# A nanobody at an arginine-bearing loop of a Spongiibacter diphosphokinase

An arginine on a loop of the target marked this site, lying against a tyrosine from one loop of the starting nanobody and hydrogen-bonded to another loop. The target was 2-amino-4-hydroxy-6-hydroxymethyldihydropteridine diphosphokinase from Spongiibacter, and the binder was a VHH of 116 residues. Every structure and binding effect described here was computed rather than measured.

Target sequence: MIRSYIGLGSNQASPLAQIYGALNALKRLPGSRFIGSSRLYGSRAIGPGQQPDYINAAAAIDTALSADELLTALQRIELQHGRQRDVRWGARTLDLDILLFGDQRIDSDSLQIPHPRMAQRPFVLAPLADLSPALATANSALPTPLAELIGTEELWLINADELSNYAE

Starting binder sequence: QVQLVESGGGLVRTGGSLRLSCAASGSTYGIYLAKWYRQAPGLQREWIATITAWGRTKYASSVEGRFTGSRENEETVYLYLNNLEPEDTAVYYCEVAVGRRGRDYWGQGTQVTVSS

Computed backbone of the complex, before any changes:
């Protein structure tokens, strides 16, 4: 089996339920073993207009699936969550990304590993650091140390008392 | 379709200053990450600056202290070039990630020429 790290993100339609639903789907993934999941992190959306805050997490699995098979399985999970929202034109309520797949480097039209933009995204690196501080450090190119970002509007830890705020 | 427009290049004397602009259009998302590169004729493209959505910056040692990156808004970033030297003569490019999951987009570049 190969150790893989999966990034999870949602900011639409009960994002907490989306994240936990995705984690449960990963626990049942054929040919794989669930190793653990990160804490939940909030982050502010960037862009024109107001968008809801994101919830981000990461999971570690050991898998006998190939990277392409894993990608297909993750895409199926994303589609199942999109259909639950009855959102037209394929708008996504859940994002699942392969961050790392063992120590492999893959650069194809459909899949890039390590994930091509992980190095400068604190909302990816902080959950990854919960699972492997060494991998988060090795894959980081942040201008500011990750520890200084936690507790800001850019990135915050979601505690148990705050979970009900995301249950919509 | 997202399009990037770099502007603000031109001819300037040694010691002069310019402000480069990189603006993204055609997107429902803002610039999450902007990187500035430059390429002199016959040389490889060189990274010189990074500017995050939150205004955090990092610079190549060759330009640190002379160049300053900033954000105007969600769709536009600047690079201030100060104390320019003839060695800074190049085409300057921006590469941006639009949105949290967006692909990288490149502009066509803007020429900076520093005369001695």
């Amino acid at each position: 089996m190969i150790r893989s790290y999966i990034g999870l993100g949602s900011n639409q339609a009960s994002p907490l339920a989306q994240i936990y639903g995705a984690l449960n789907a990963l626990k049942r993934l054929p040919g794989s073993r669930f190793i653990g999941s990160s804490r939940l992190y909030g982050s502010r959306a960037i862009g024109p207009g107001q968008q809801p805050d994101y919830i981000n997490a990461a999971a570690a699995i050991d898998t006998a699936l190939s990277a392409d098979e894993l990608l297909t399985a993750l895409q199926r999970i994303e589609l199942q969550h999109g259909r639950q929202r009855d959102v037209r034109w394929g708008a996504r309520t859940l994002d699942l990304d392969i961050l790392l797949f063992g120590d492999q480097r893959i650069d194809s039209d459909s899949l890039q590993i390590p994930h091509p933009r992980m190095a400068q995204r604190p909302f990816v690196l902080a959950p990854l650091a919960d699972l492997s501080p060494a991998l988060a450090t090795a894959n980081s190119a942040l201008p500011t140390p990750l520890a200084e970002l936690i507790g800001t509007e850019e990135l915050w830890l979601i505690n148990a008392d705050e979970l009900s705020n995301y249950a919509e | 379709q997202v399009q990037l427009v770099e502007s603000g290049g031109g001819l300037v004397r040694t010691g002069g200053s310019l402000r480069l602009s990189c603006a993204a259009s055609g997107s429902t998302y803002g610039i999450y990450l902007a990187k500035w590169y430059r390429q002199a004729p016959g040389l490889q493209r060189e990274w010189i600056a990074t500017i995050t959505a939150w205004g955090r910056t990092k610079y190549a040692s060759s330009v640190e202290g002379r160049f300053t990156g900033s954000r105007e808004n969600e769709e536009t970033v600047y690079l201030y070039l100060n104390n320019l030297e003839p060695e800074d003569t190049a085409v300057y490019y921006c590469e941006v990630a639009v949105g949290r999951r967006g692909r990288d987009y490149w502009g066509q570049g803007t020429q900076v020429t520093v005369s001695s």

Numbering ran sequentially along each chain, without an antibody scheme. The loop arginine was target Arg121, and binder Tyr32 rested against both it and target Phe123. From CDR3, binder Arg100 reached target Ser43 and Asn56, while binder Arg101 paired with target Asp95 and Asp97. CDR2 lay between the target loops bearing Ile46 and Pro143.

## The base of CDR3 and the target's Ile46 loop

In round 1, with Asp104 mutated to Lys, the binder was predicted to attach less firmly. The CDR3 aspartate had made no lasting contact with the target, yet the lysine variant could not be placed reliably. Reversing a charge near target Arg117 may have introduced repulsion. The starting design was retained.

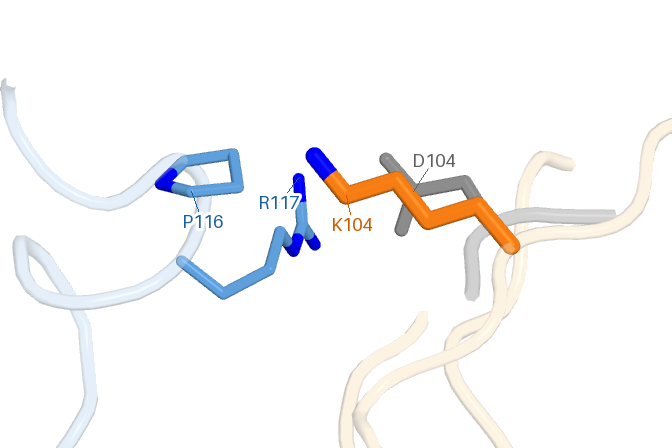
Binder Asp104 to Lys, overlaid on the earlier pose, with the old side chain in gray, the new one in orange and target Pro116 and Arg117 in blue. Each close-up shows one of several predicted models, with close polar atoms joined by dashes; only those that persist from model to model count as bonds in the text.

Round 2 changed binder Ala53 to Tyr, likely giving a better binder than the best design so far. The CDR2 alanine had rested on target Ile46. Tyrosine kept that contact and added a hydrogen bond to the backbone of target Gly47, while binder Tyr32 also came to lie on Ile46. A ring with a polar tip plausibly suited a loop offering both a hydrophobic side chain and accessible backbone. The mutation was carried forward.

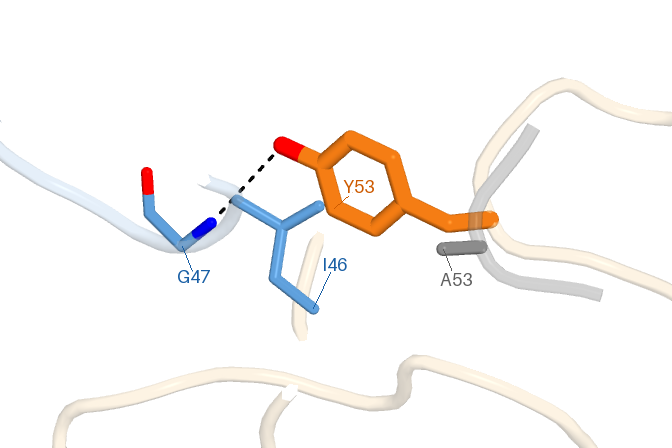
Binder Ala53 to Tyr, beside target Ile46 and Gly47.

Round 3 combined binder Tyr29 to Asn with Thr50 to Val, and the computed verdict was beneficial. In CDR1, position 29 grazed target Ile46, Gly47 and Pro48 before and after, losing only a faint contact with Gly90. In CDR2, valine stayed at the fringe of target Gln120 and also brushed Pro143. Such light contacts did not explain the gain, and neither mutation could be credited alone. Both were kept.

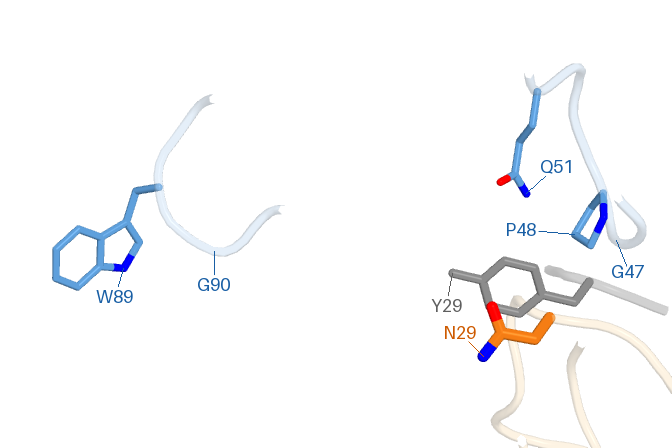
Binder Tyr29 to Asn, with target Gly47, Pro48, Gln51, Trp89 and Gly90.

## CDR3 and the loops beside it

Round 4, binder Arg100 to Tyr, deserved attention because it impaired predicted binding. Like the arginine, tyrosine hydrogen-bonded to target Ser43 and Asn56, lay against Tyr54 and Phe123, and kept a backbone hydrogen bond with Arg121. The contacts thus left the loss unexplained, although arginine's charge or flexibility may have mattered. Arg100 stayed.

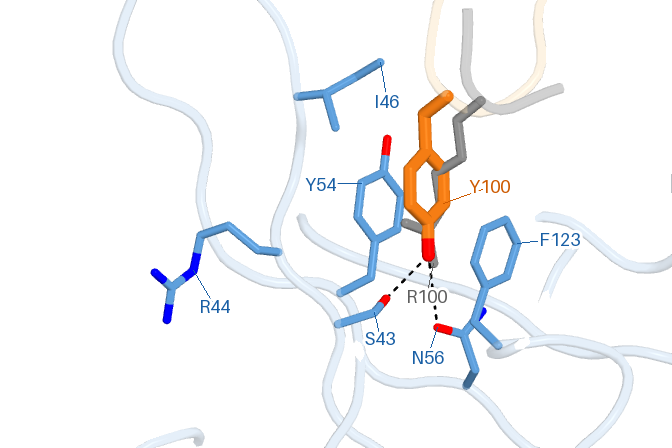
Binder Arg100 to Tyr, among target Ser43, Tyr54, Asn56 and Phe123.

Carrying Lys35 to Leu and Tyr53 to Asp in round 5, the binder was expected to hold the target far less firmly. The CDR1 lysine had only skimmed target Gln120, whereas the tyrosine had leaned on Ile46. No dependable pose emerged, and the pair was dropped. A carboxylate would be a poor partner for isoleucine, but its effect could not be separated from the loss of the lysine.

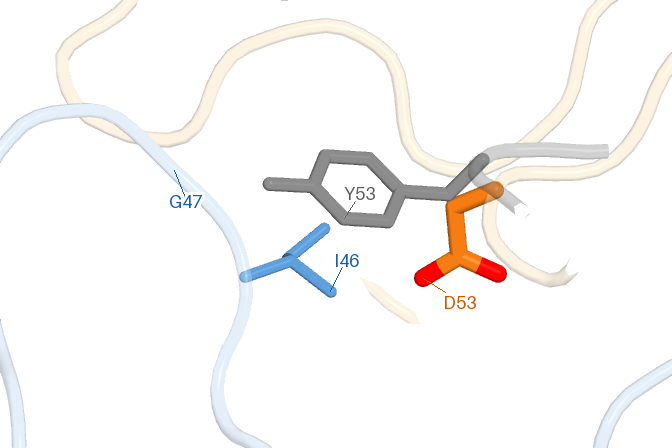
Binder Tyr53 to Asp, superimposed on the earlier pose near target Ile46 and Gly47.

Round 6 brought binder Tyr32 to Ala and Gly102 to Val, likely making a far poorer binder than the best design so far. The tyrosine had spanned target Ile46, Arg121 and Phe123, and the CDR3 glycine had lightly touched Arg117 and Arg121. The variant had no convincing placement and was discarded. Removing the ring, crowding the glycine's position, or both could have been responsible.

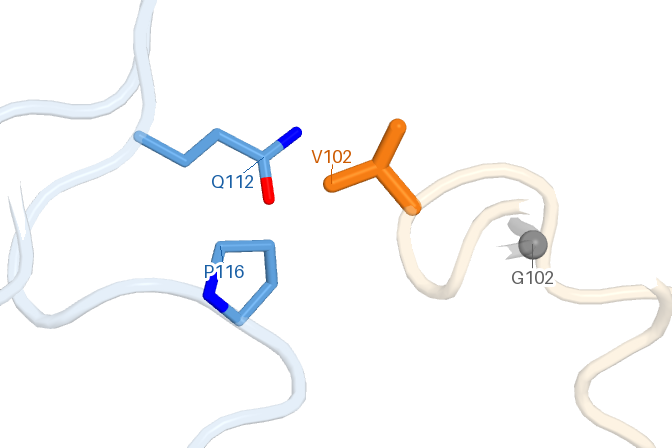
Binder Gly102 to Val, laid over the earlier pose with target Gln112 and Pro116.

For binder Asp104 to Gln in round 7, the modelled verdict was detrimental. Neither residue held a consistent contact with the target, so direct interactions offered no explanation. Since glutamine is neutral, the result suggested that simply losing the negative charge carried a cost. The aspartate remained.

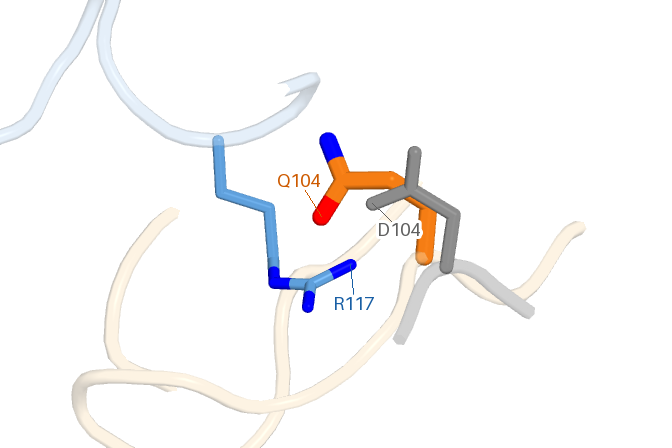
Binder Asp104 to Gln, near target Arg117.

Round 8, binder Leu33 to Thr with Asp104 to Ser, was notable because it greatly weakened predicted binding. The CDR1 leucine had lain against target Gln120, while the aspartate had no regular partner. The variant's position on the target was uncertain, and it was set aside. Shorter, more polar threonine may have covered the glutamine less well, but the charge at binder position 104 was also gone.

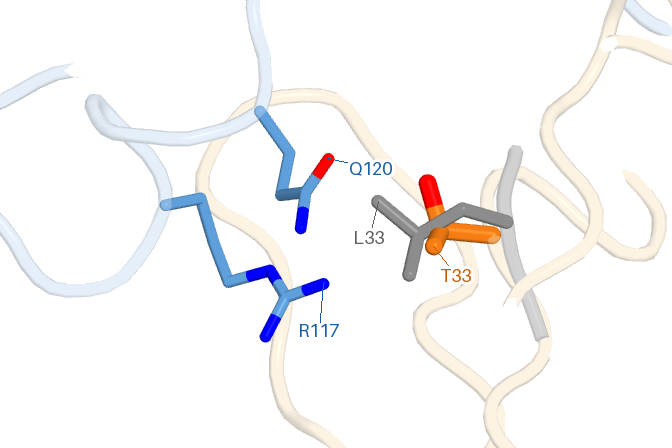
Binder Leu33 to Thr, overlaid on the earlier pose beside target Arg117 and Gln120.

With Gly102 to Leu alone in round 9, the binder was predicted to attach far less firmly. The glycine's glancing contacts with target Arg117 and Arg121 gave way to a complex that could not be modelled with confidence. Glycine takes little room and permits backbone angles that other residues resist, and CDR3 may have needed either property. It was retained.

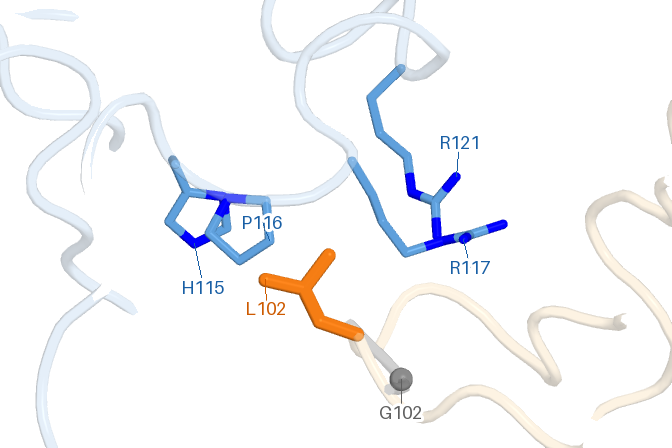
Binder Gly102 to Leu, with target His115, Pro116, Arg117 and Arg121.

Round 10 changed binder Asp104 to Thr, likely yielding a poorer binder than the best design so far. Threonine, like aspartate, found no stable partner on the target. Binder Gly102 gained a backbone hydrogen bond to target Arg121, but this evidently did not compensate. Loss of the negative charge again seemed a plausible cause, and the mutation was left behind.

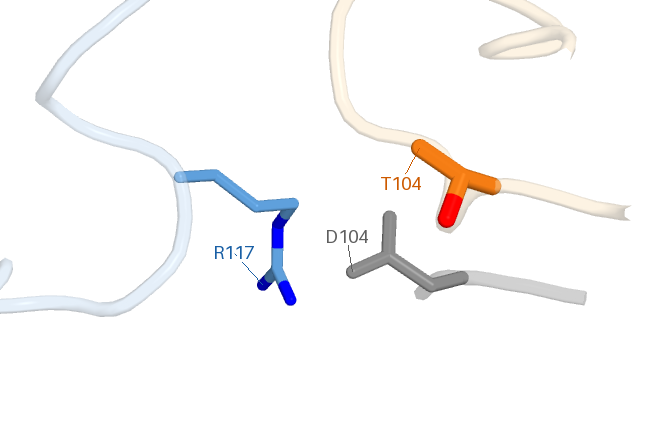
Binder Asp104 to Thr, near target Arg117.

Round 11 paired binder Tyr53 to Phe with Arg100 to Lys, and the computed verdict was strongly detrimental. The tyrosine had rested on target Ile46, and the arginine had bonded to Ser43 and Asn56 alongside Tyr54 and Phe123. The variant lacked a trustworthy pose and was not kept. Both mutations looked conservative, but phenylalanine lacks the hydroxyl and lysine lacks the flat, hydrogen-bonding guanidinium group. Either loss could have contributed.

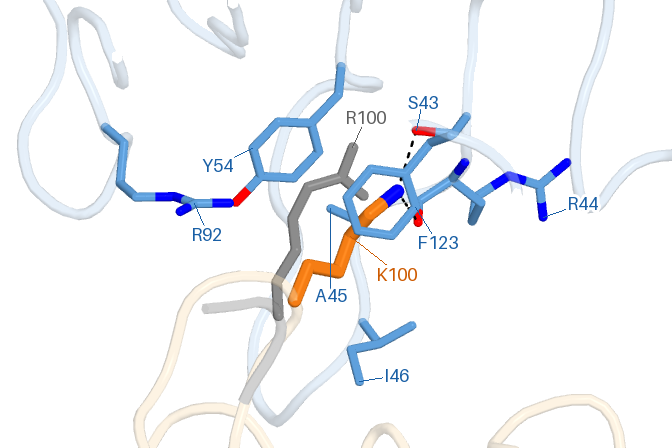
Binder Arg100 to Lys, among target Ser43, Ile46, Tyr54, Arg92 and Phe123.

Round 12, binder Tyr32 to Asn with Arg101 to Pro, merited a look because it severely impaired modelled binding. The tyrosine had covered target Ile46, Arg121 and Phe123, and the arginine had formed salt bridges with Asp95 and Asp97. No reliable arrangement replaced these, and the pair was rejected. It removed an aromatic surface and a complementary charge together, and proline may also have distorted CDR3.

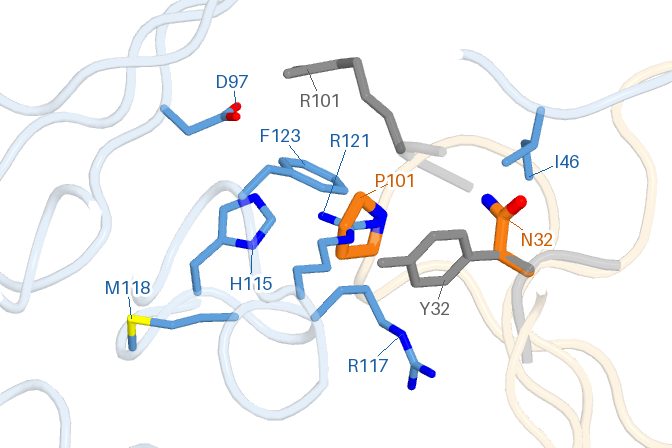
Binder Arg101 to Pro and Tyr32 to Asn, placed on the earlier pose with target Ile46, Asp97, Arg121 and Phe123.

Bearing Gly102 to Ser in round 13, the binder was expected to attach less firmly. Serine skimmed target Arg117 and Arg121 just as glycine had, so the contacts did not account for the difference. The penalty was milder than with leucine, consistent with a tight space or turn where even a small side chain was costly. Glycine stayed.

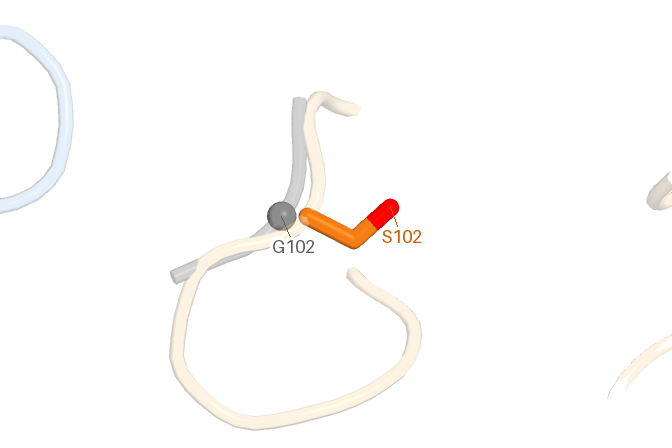
Binder Gly102 to Ser, with no target residue near enough to be drawn.

## CDR2 and the surface around target Leu149

Round 14 introduced binder Arg56 to Tyr and Arg100 to Ile, likely producing a far poorer binder than the best design so far. Arg56, in CDR2, had lain against target Thr144 and Leu149 and formed a salt bridge with Glu154. Tyrosine could not supply that charge, nor could isoleucine reproduce Arg100's side-chain hydrogen bonds to target Ser43 and Asn56. The variant had no credible pose and was dropped, with the share of each mutation unresolved.

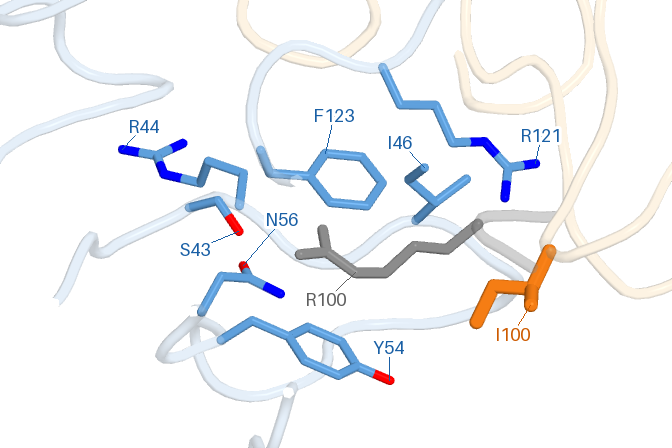
Binder Arg100 to Ile, among target Ser43, Tyr54, Asn56, Arg121 and Phe123.

For binder Thr52 to Trp in round 15, the computed verdict was strongly beneficial. The CDR2 threonine had sat against target Pro143, whereas tryptophan reached Pro122, Leu142 and Leu149. Its broad indole ring probably covered a hydrophobic patch that threonine was too small to span.

The surrounding interface shifted too. Binder Tyr32 gained contact with target Pro122, and binder Lys35 hydrogen-bonded to target Gln120 and the backbone of Ala141. Binder Arg56 and Lys58 gave up their packing against target Leu149 and Pro143, respectively. Trp52 was carried forward.

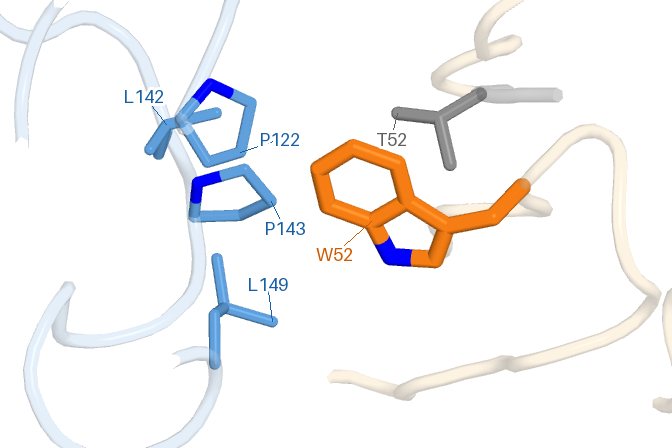
Binder Thr52 to Trp, with target Pro122, Leu142, Pro143 and Leu149.

Round 16, binder Leu33 to Glu with Trp52 to Thr, was of interest because it sharply reduced predicted binding. Leucine had rested on target Gln120 and tryptophan on Pro122, Leu142 and Leu149, and without them the binder could not be positioned with any assurance. Undoing the previous gain probably cost a great deal, so the effect of the glutamate remained unclear. Neither mutation was kept.

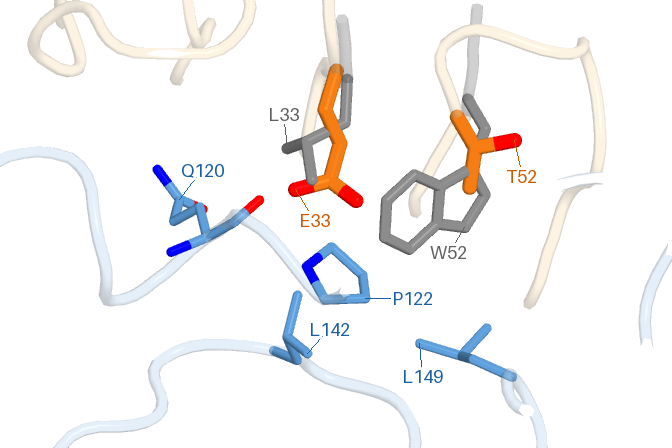
Binder Trp52 to Thr and Leu33 to Glu, overlaid on the earlier pose with target Gln120, Pro122, Leu142 and Leu149.

## The target's aspartate pair

Carrying Ala97 to Ile and Arg101 to Trp in round 17, the binder was predicted to attach far less firmly. In CDR3, isoleucine pressed against target Gln120 and Arg121, which alanine had only grazed. Tryptophan kept the backbone hydrogen bond to target Arg117 and lay against His115, Arg121, Phe123 and Val124. It removed a positive charge close to target Arg92, but also the salt bridges to Asp95 and Asp97.

Elsewhere, binder Leu33 lost its packing against target Gln120, and binder Val98 and Gly99 lost their backbone hydrogen bonds to target Arg121. The added nonpolar contact apparently could not repay these losses, although neither mutation was tested alone. Both were discarded.

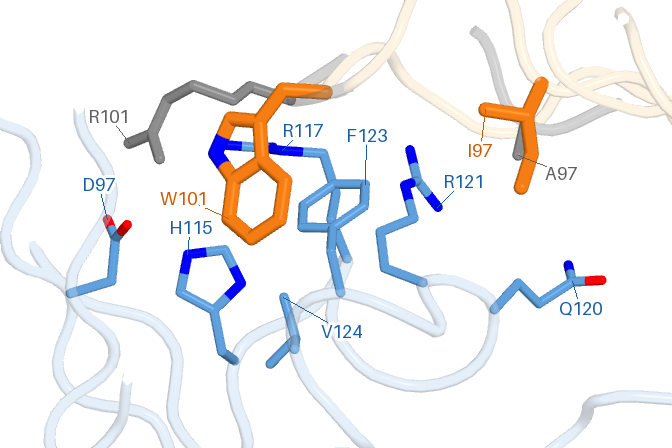
Binder Arg101 to Trp and Ala97 to Ile, among target Asp97, His115, Gln120, Arg121 and Phe123.

## The interface as a whole

The best design overall came from round 15 and carried Tyr29 to Asn, Thr50 to Val, Thr52 to Trp and Ala53 to Tyr. It was predicted to bind far better than the starting nanobody, and its interface was modelled with confidence.

Final binder sequence: QVQLVESGGGLVRTGGSLRLSCAASGSTNGIYLAKWYRQAPGLQREWIAVIWYWGRTKYASSVEGRFTGSRENEETVYLYLNNLEPEDTAVYYCEVAVGRRGRDYWGQGTQVTVSS

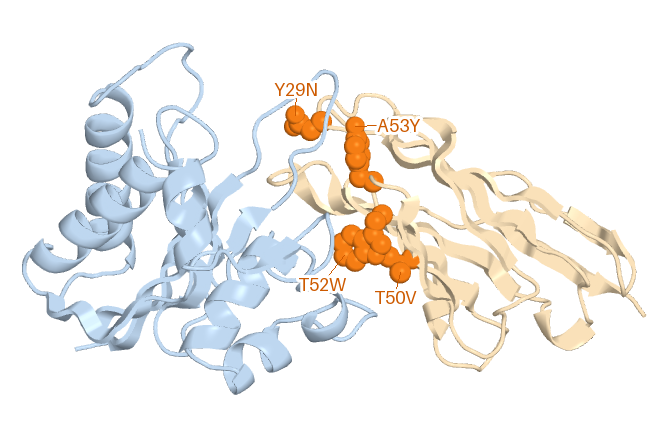
The whole final complex, with the target in pale blue, the binder in pale orange and the side chains that differ from the start as orange spheres.

In CDR2, the predictions favored large aromatic side chains: tryptophan at binder position 52 for target Pro122, Leu142 and Leu149, and tyrosine at 53 for target Ile46 and Gly47. Binder Asn29 and Val50 were supported only as a pair, with the valine finally resting on target Pro143.

In CDR3, they favored arginine at binder position 100, glycine at 102 and aspartate at 104. In the final model, that aspartate formed a salt bridge with target Arg121 and a hydrogen bond with Gln120, which may explain why every variant replacing it fared worse. Target Arg121 was also held by backbone hydrogen bonds from binder Val98, Gly99, Arg100 and Gly102.

On the weaker evidence of paired mutations, the predictions also favored keeping the binder's aromatic Tyr32 and nonpolar Leu33, along with Arg56 opposite target Glu154 and Arg101 opposite target Asp95 and Asp97. They argued against trading the binder's salt bridges for bulk, adding a side chain at position 102, or removing the negative charge at 104.